Q: The target is a bacterial response regulator receiver: MSNLRVLLVDDEEEFVTTLSERLSLRGIETEVAYNGENALAKMNQRTPDIVILDVMMPGLSGLDVLRQIKETLPDIPVILLTGRGSTREGIDGMKQGAFDYLMKPVDIEDLIKKMNEAMKRR

The starting design is a 75-residue minibinder: SEEGLPPEEKLALYEAKLKNYERRIKLAKKKIDKQKKKYKKDRSNKAYNRLTELKGAYKWLLEDRKTTKKKIAAQ

Structure prediction before any mutation:
Amino acid sequence: MSNLRVLLVDDEEEFVTTLSERLSLRGIETEVAYNGENALAKMNQRTPDIVILDVMMPGLSGLDVLRQIKETLPDIPVILLTGRGSTREGIDGMKQGAFDYLMKPVDIEDLIKKMNEAMKRR
Amino acid sequence: SEEGLPPEEKLALYEAKLKNYERRIKLAKKKIDKQKKKYKKDRSNKAYNRLTELKGAYKWLLEDRKTTKKKIAAQ
């Protein structure tokens, strides 16, 4: 397991905190952001290796965050989190250059596998 | 997984993946062409290794495209 630094972006604080803790138990360094503005600020302070991004957030949407990441840091892979109510946003994100998506509820083993694929194909 | 999505939504997601891979394949070709030119001017091991890495990533993209096309055809 390499020194992978992950930024998790999701407005559901309990979910993202739990996911961060589970990833940390596997030796994966994580930072969390509960909204798009905070996510972009954190990326400016310390660039992550990969971003896990919920598409449905109030305020600055996940698609807006994705667009800005691809404009300024196009080499950073973004994995989208989508659900049954956000399939359209997942489709749009894939067209806008996201590496891939995962359906909620997120299986942590699927997430780790997808992150490893993203890092190998960077 | 996409299992449980209506067939129309599943197909639309696969088609979005395909478009994503096609765009990334075009970008990968450009990166390889650039690196080939660098390697012609700089025959270092570093330049060669970078070219090999880019070709490997391109090969994986071709496989992802192929797999996605098979999933679309199976719908």

How does it sit?

A: Its first helix lies along the target's Thr87, Ile91, Met94, Phe99 and Tyr101. Its opening loop also reaches Tyr101, and its second helix meets the target's Arg121. All structures and binding effects here are predictions, so experiments could disagree.

Q: Binder Arg24 rests against target Phe99 and hydrogen-bonds to its backbone. Is Arg24→Ile predicted to be deleterious?

A: No, it is neutral, and the parent sequence stays. Isoleucine only grazes Phe99 and loses the hydrogen bond. The contacts don't explain why this costs so little.

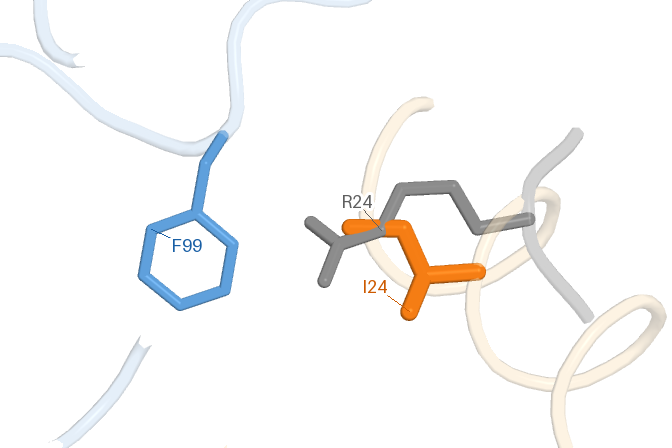
Arg24→Ile beside target Phe99, with the old side chain gray, the new one orange and target residues blue. Each close-up shows one of several predicted models, with close polar atoms joined by dashes; some don't hold up in repeat predictions, and the text doesn't count them.

Q: Binder Lys17 touches target Met94 and Tyr101 and forms a salt bridge with Asp100. Does Lys17→Ile improve or worsen binding?

A: It worsens predicted binding. No reliable pose emerges, so the missing charge pair is only a plausible cause.

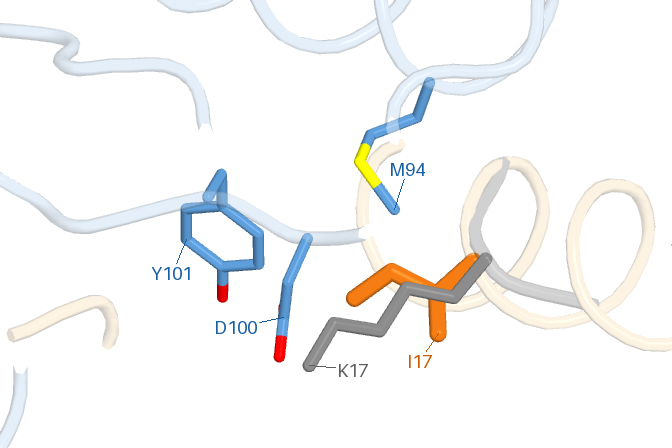
Lys17→Ile with target Met94, Asp100 and Tyr101.

Q: Ala12, in the binder's first helix, just brushes target Ile91. What's the outcome of Ala12→Val?

A: A large predicted reduction. The mutant cannot be placed with confidence, but valine's branched side chain may suit the helix poorly.

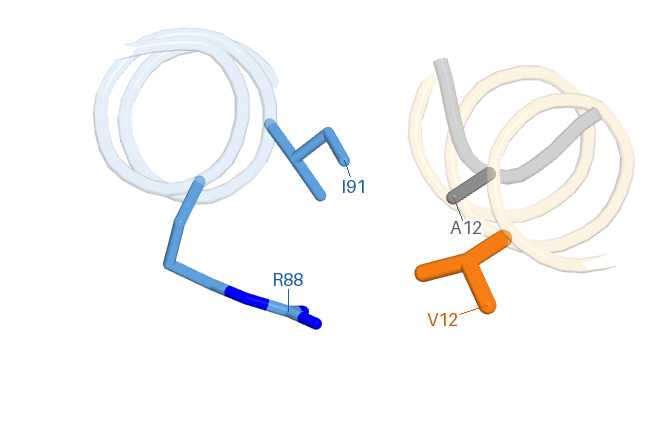
Ala12→Val with target Arg88 and Ile91.

Q: Binder Leu13 nestles among target Thr87, Ile91 and Tyr101. If I order Leu13→Met, should I expect better or worse binding?

A: Neither; the prediction is about the same, so leucine stays. The binder takes a different pose in which methionine has no lasting contact, so this says little about its fit in the original site.

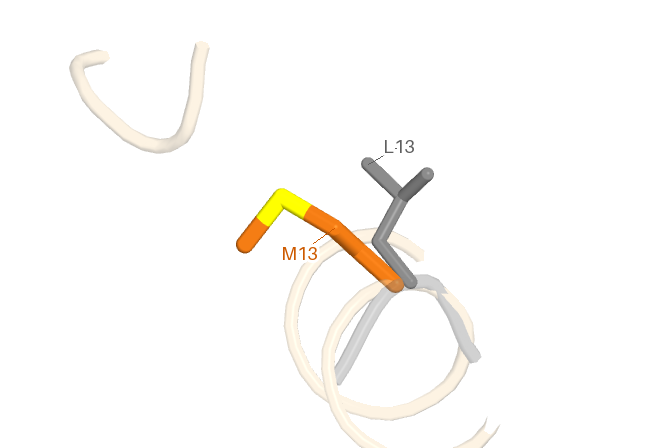
Leu13→Met, with the old binder laid onto the new pose.

Q: Lys19, in the binder's first helix, has no stable target contact. Is Lys19→Ile deleterious?

A: No, it is predicted to be advantageous, and this mutant becomes the parent sequence. Isoleucine lies against target Lys95, probably using that side chain's hydrocarbon stretch while removing a nearby like charge.

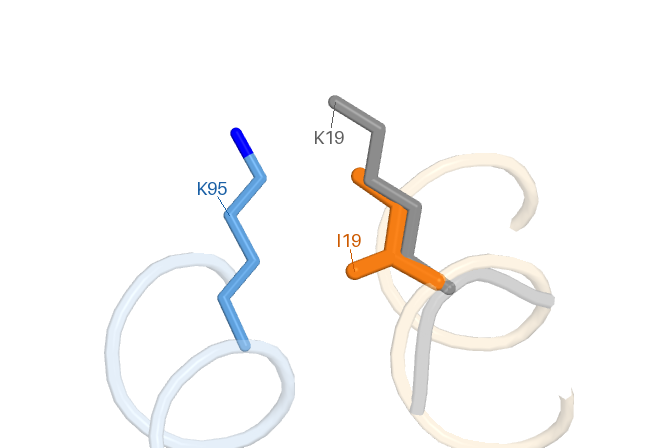
Lys19→Ile with target Lys95.

Q: One turn along, binder Arg23 also lacks a steady partner. Can you tell me whether Arg23→Gln improves or worsens binding?

A: It improves modelled binding and is carried forward. Glutamine hydrogen-bonds to the backbone of target Lys95, though binder Ala12 eases off target Ile91. A shorter, neutral side chain may sit more comfortably beside that lysine.

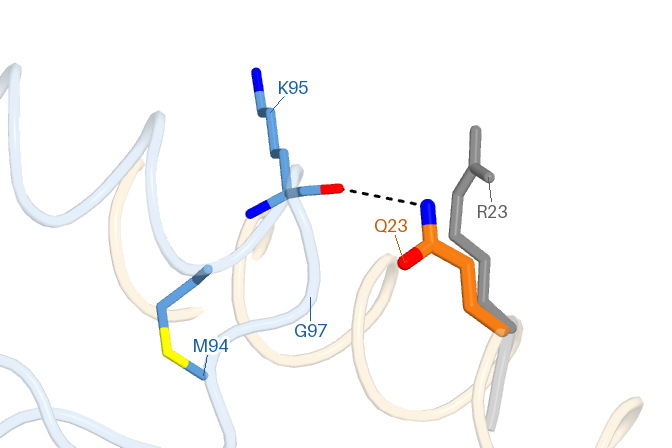
Arg23→Gln with target Met94, Lys95 and Gly97.

Q: In this parent sequence, Ala12 only skims target Ile91. What's the outcome of Ala12→Val here?

A: A large reduction in predicted binding. Valine settles against Ile91, but binder Glu2 loses target Tyr101 and binder Glu9 loses target Thr87. The added bulk may lever that end of the binder away.

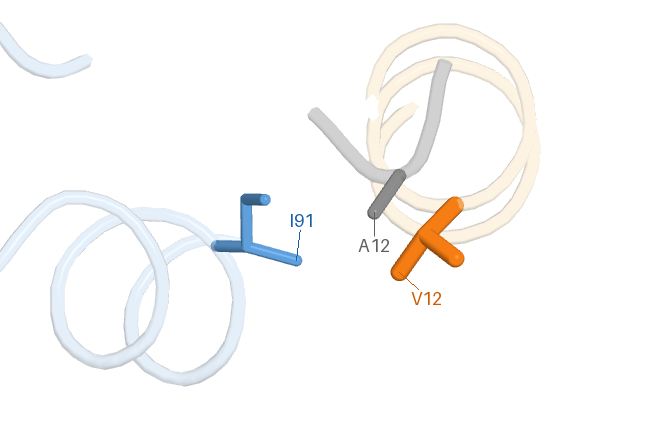
Ala12→Val with target Ile91.

Q: I'm considering ordering Leu13→Phe, replacing the leucine against target Thr87, Ile91 and Tyr101. Better or worse than the parent sequence?

A: Worse; computed binding drops. The ring keeps those partners and adds target Gly90, but binder Gln23 loses its hydrogen bond to target Lys95. Accommodating the ring may disturb the helix's seating.

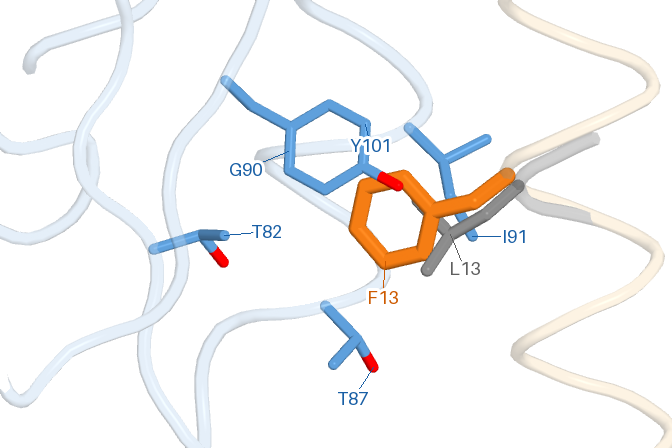
Leu13→Phe with target Thr87, Gly90, Ile91 and Tyr101.

Q: Is Ala12→Leu deleterious, given alanine's light touch on target Ile91?

A: Yes, it is predicted to be deleterious. Leucine also hardly meets Ile91, so the contacts offer no explanation. The position may prefer a small residue, with valine faring worse because it also forms helices less readily.

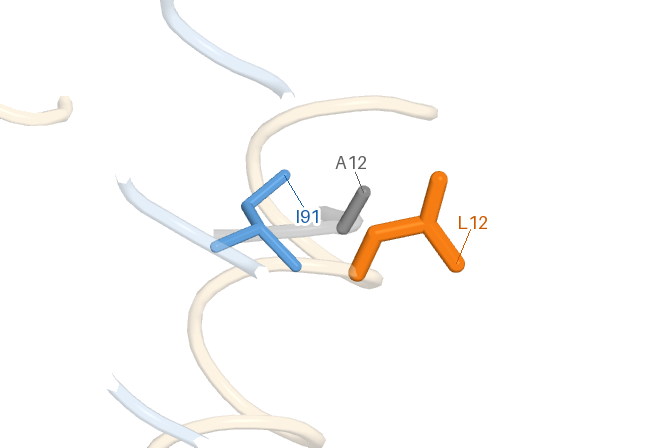
Ala12→Leu with target Ile91.

Q: Binder Asn20 touches target Met94 and hydrogen-bonds to the backbones of Met94 and Ala98. Does Asn20→Tyr improve or worsen binding?

A: It greatly worsens predicted binding. Tyrosine lies over target Gly97, Ala98 and Phe99, and the pose shifts. Some contacts form elsewhere, but binder Glu2 and Glu9 lose theirs. The bulky ring probably cannot replace a compact amide fitted to the target's backbone.

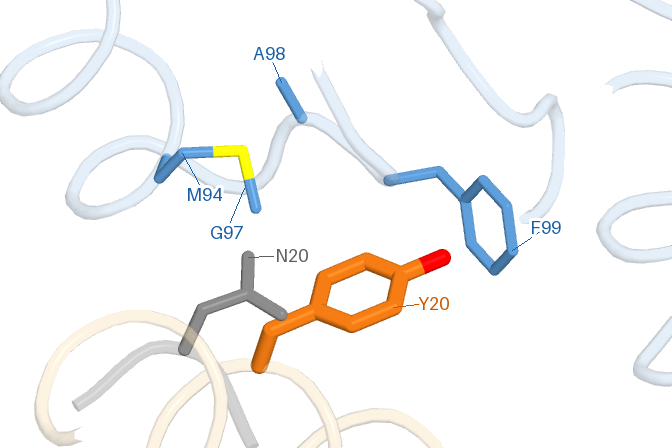
Asn20→Tyr with target Met94, Gly97, Ala98 and Phe99.

Q: Back at the leucine facing target Thr87, Ile91 and Tyr101, what's the outcome of Leu13→Trp?

A: A predicted reduction, although tryptophan keeps those partners and also reaches target Gly90 and Met94. The contacts don't account for the drop; like phenylalanine, it may be too bulky to fit comfortably.

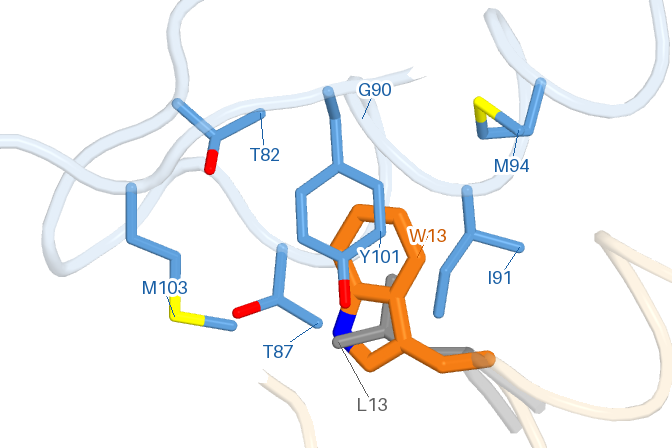
Leu13→Trp with target Thr87, Gly90, Ile91, Met94 and Tyr101.

Q: Binder Glu9, early in the first helix, leans on target Thr87. If I order Glu9→Arg, does it bind better or worse?

A: Worse; expected binding drops. Arginine sits near target Arg88, and binder Leu13 loses touch with Thr87. Repulsion between the positive charges is the likely cause.

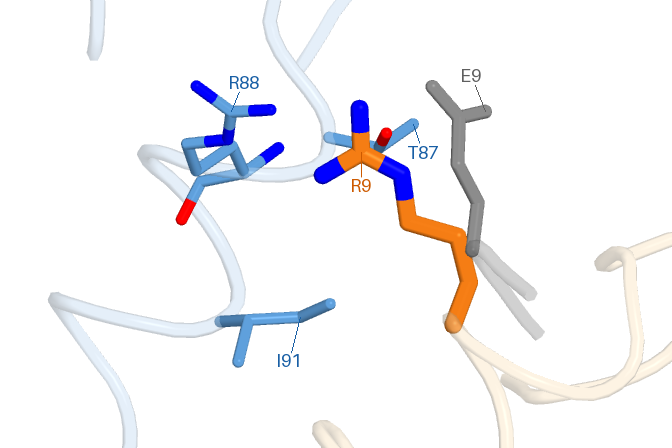
Glu9→Arg with target Thr87, Arg88 and Ile91.

Q: Glu2, in the binder's opening loop, lies against target Tyr101 and hydrogen-bonds to it. Is Glu2→Tyr deleterious?

A: Yes, strongly so in the prediction. The new ring still touches Tyr101 but hydrogen-bonds to target Asp100 instead. Binder Lys17 loses contact with Tyr101, and binder Arg24 loses its hydrogen bond to target Phe99, suggesting that the disruption spreads.

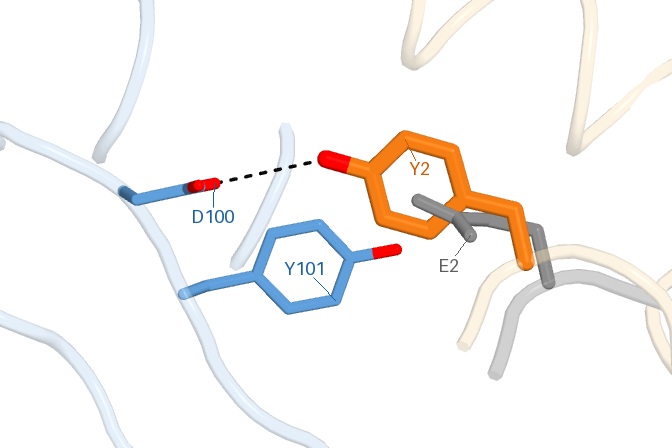
Glu2→Tyr with target Asp100 and Tyr101.

Q: Ser1, at the binder's tip, grazes target Met103. Does Ser1→Val improve or worsen binding?

A: It worsens modelled binding. Valine makes similarly faint contact, leaving the cause unclear.

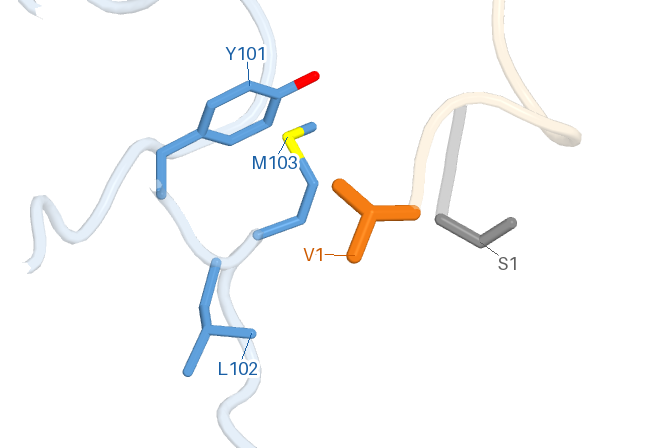
Ser1→Val with target Tyr101, Leu102 and Met103.

Q: Asp64, in the binder's second helix, forms a salt bridge with target Arg121. What's the outcome of Asp64→Lys?

A: A predicted improvement, and the mutation joins the parent sequence. Lysine finds no lasting partner, but binder Trp60 now meets target Phe99. Releasing the salt bridge may let these aromatic residues come together.

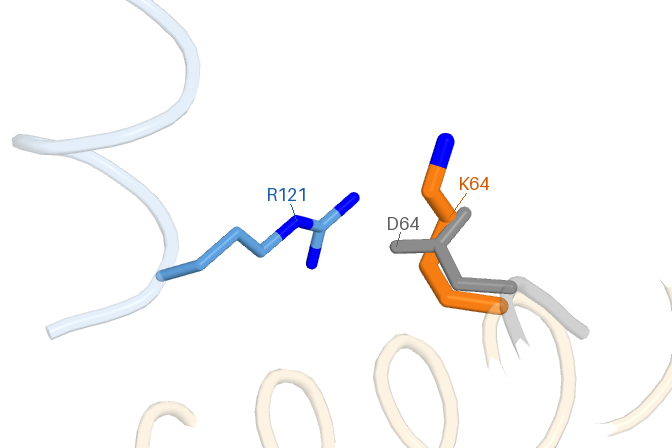
Asp64→Lys with target Arg121.

Q: Binder Ala57, on the same helix, touches target Arg121. I'm weighing an order for Ala57→Tyr. Better or worse?

A: Worse; predicted binding drops. Tyrosine still touches Arg121 and binder Leu5 gains target Arg84, but binder Lys31 loses its salt bridge to target Asp75. The larger residue may tilt the binder.

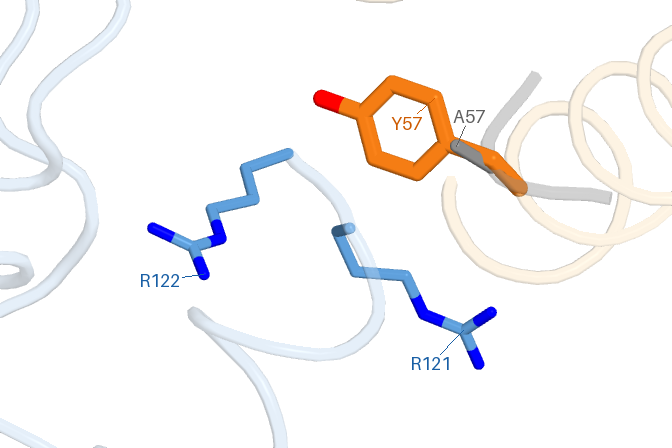
Ala57→Tyr with target Arg121 and Arg122.

Q: Is Glu2→Phe deleterious, replacing the glutamate that touches and hydrogen-bonds to target Tyr101?

A: Yes, it is predicted to be deleterious. Phenylalanine stays against Tyr101 but cannot make the hydrogen bond. Both aromatic replacements lose that bond, which suggests it matters.

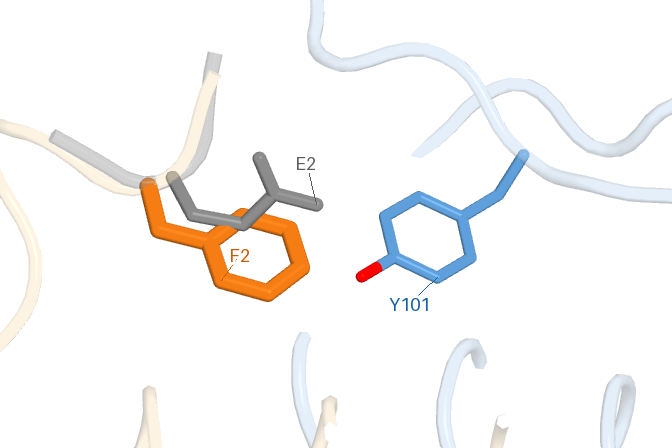
Glu2→Phe with target Tyr101.

Q: Which design is best overall?

A: Lys19→Ile + Arg23→Gln + Asp64→Lys, which is predicted to bind far better than the start and has a confidently modelled interface. Its sequence is: SEEGLPPEEKLALYEAKLINYEQRIKLAKKKIDKQKKKYKKDRSNKAYNRLTELKGAYKWLLEKRKTTKKKIAAQ

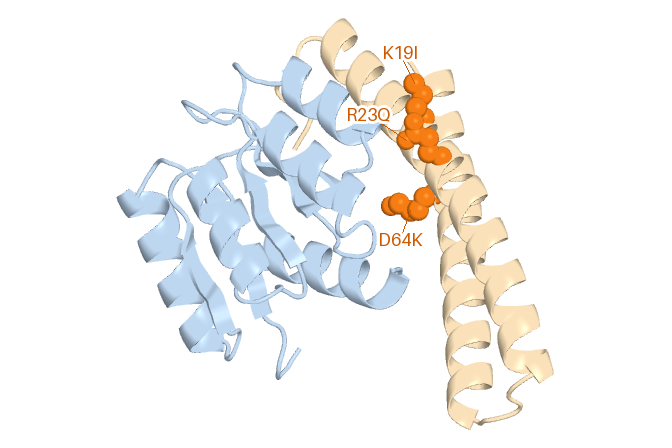
The final complex, with the target pale blue, the binder pale orange and side chains that differ from the start as orange spheres.

Q: What does this target want from a binder?

A: The predictions favor modest nonpolar side chains along the first helix: Ala12 and Leu13 around target Ile91, and Ile19 against target Lys95. Beside them, they favor the amides Asn20 and Gln23, which hydrogen-bond to the target's backbone. Binder Glu2 is best kept as a hydrogen-bond partner for target Tyr101, and binder Lys17 as a positive charge for target Asp100. On the second helix, they favor a small Ala57 and lysine over aspartate at 64, with Trp60 against target Phe99 and Arg121.

They disfavor extra bulk at binder position 12, aromatic rings at 2, 13, 20 and 57, valine at 1, and a positive charge at 9 near target Arg88. Added contact alone does not ensure better predicted binding, particularly when it costs interactions elsewhere.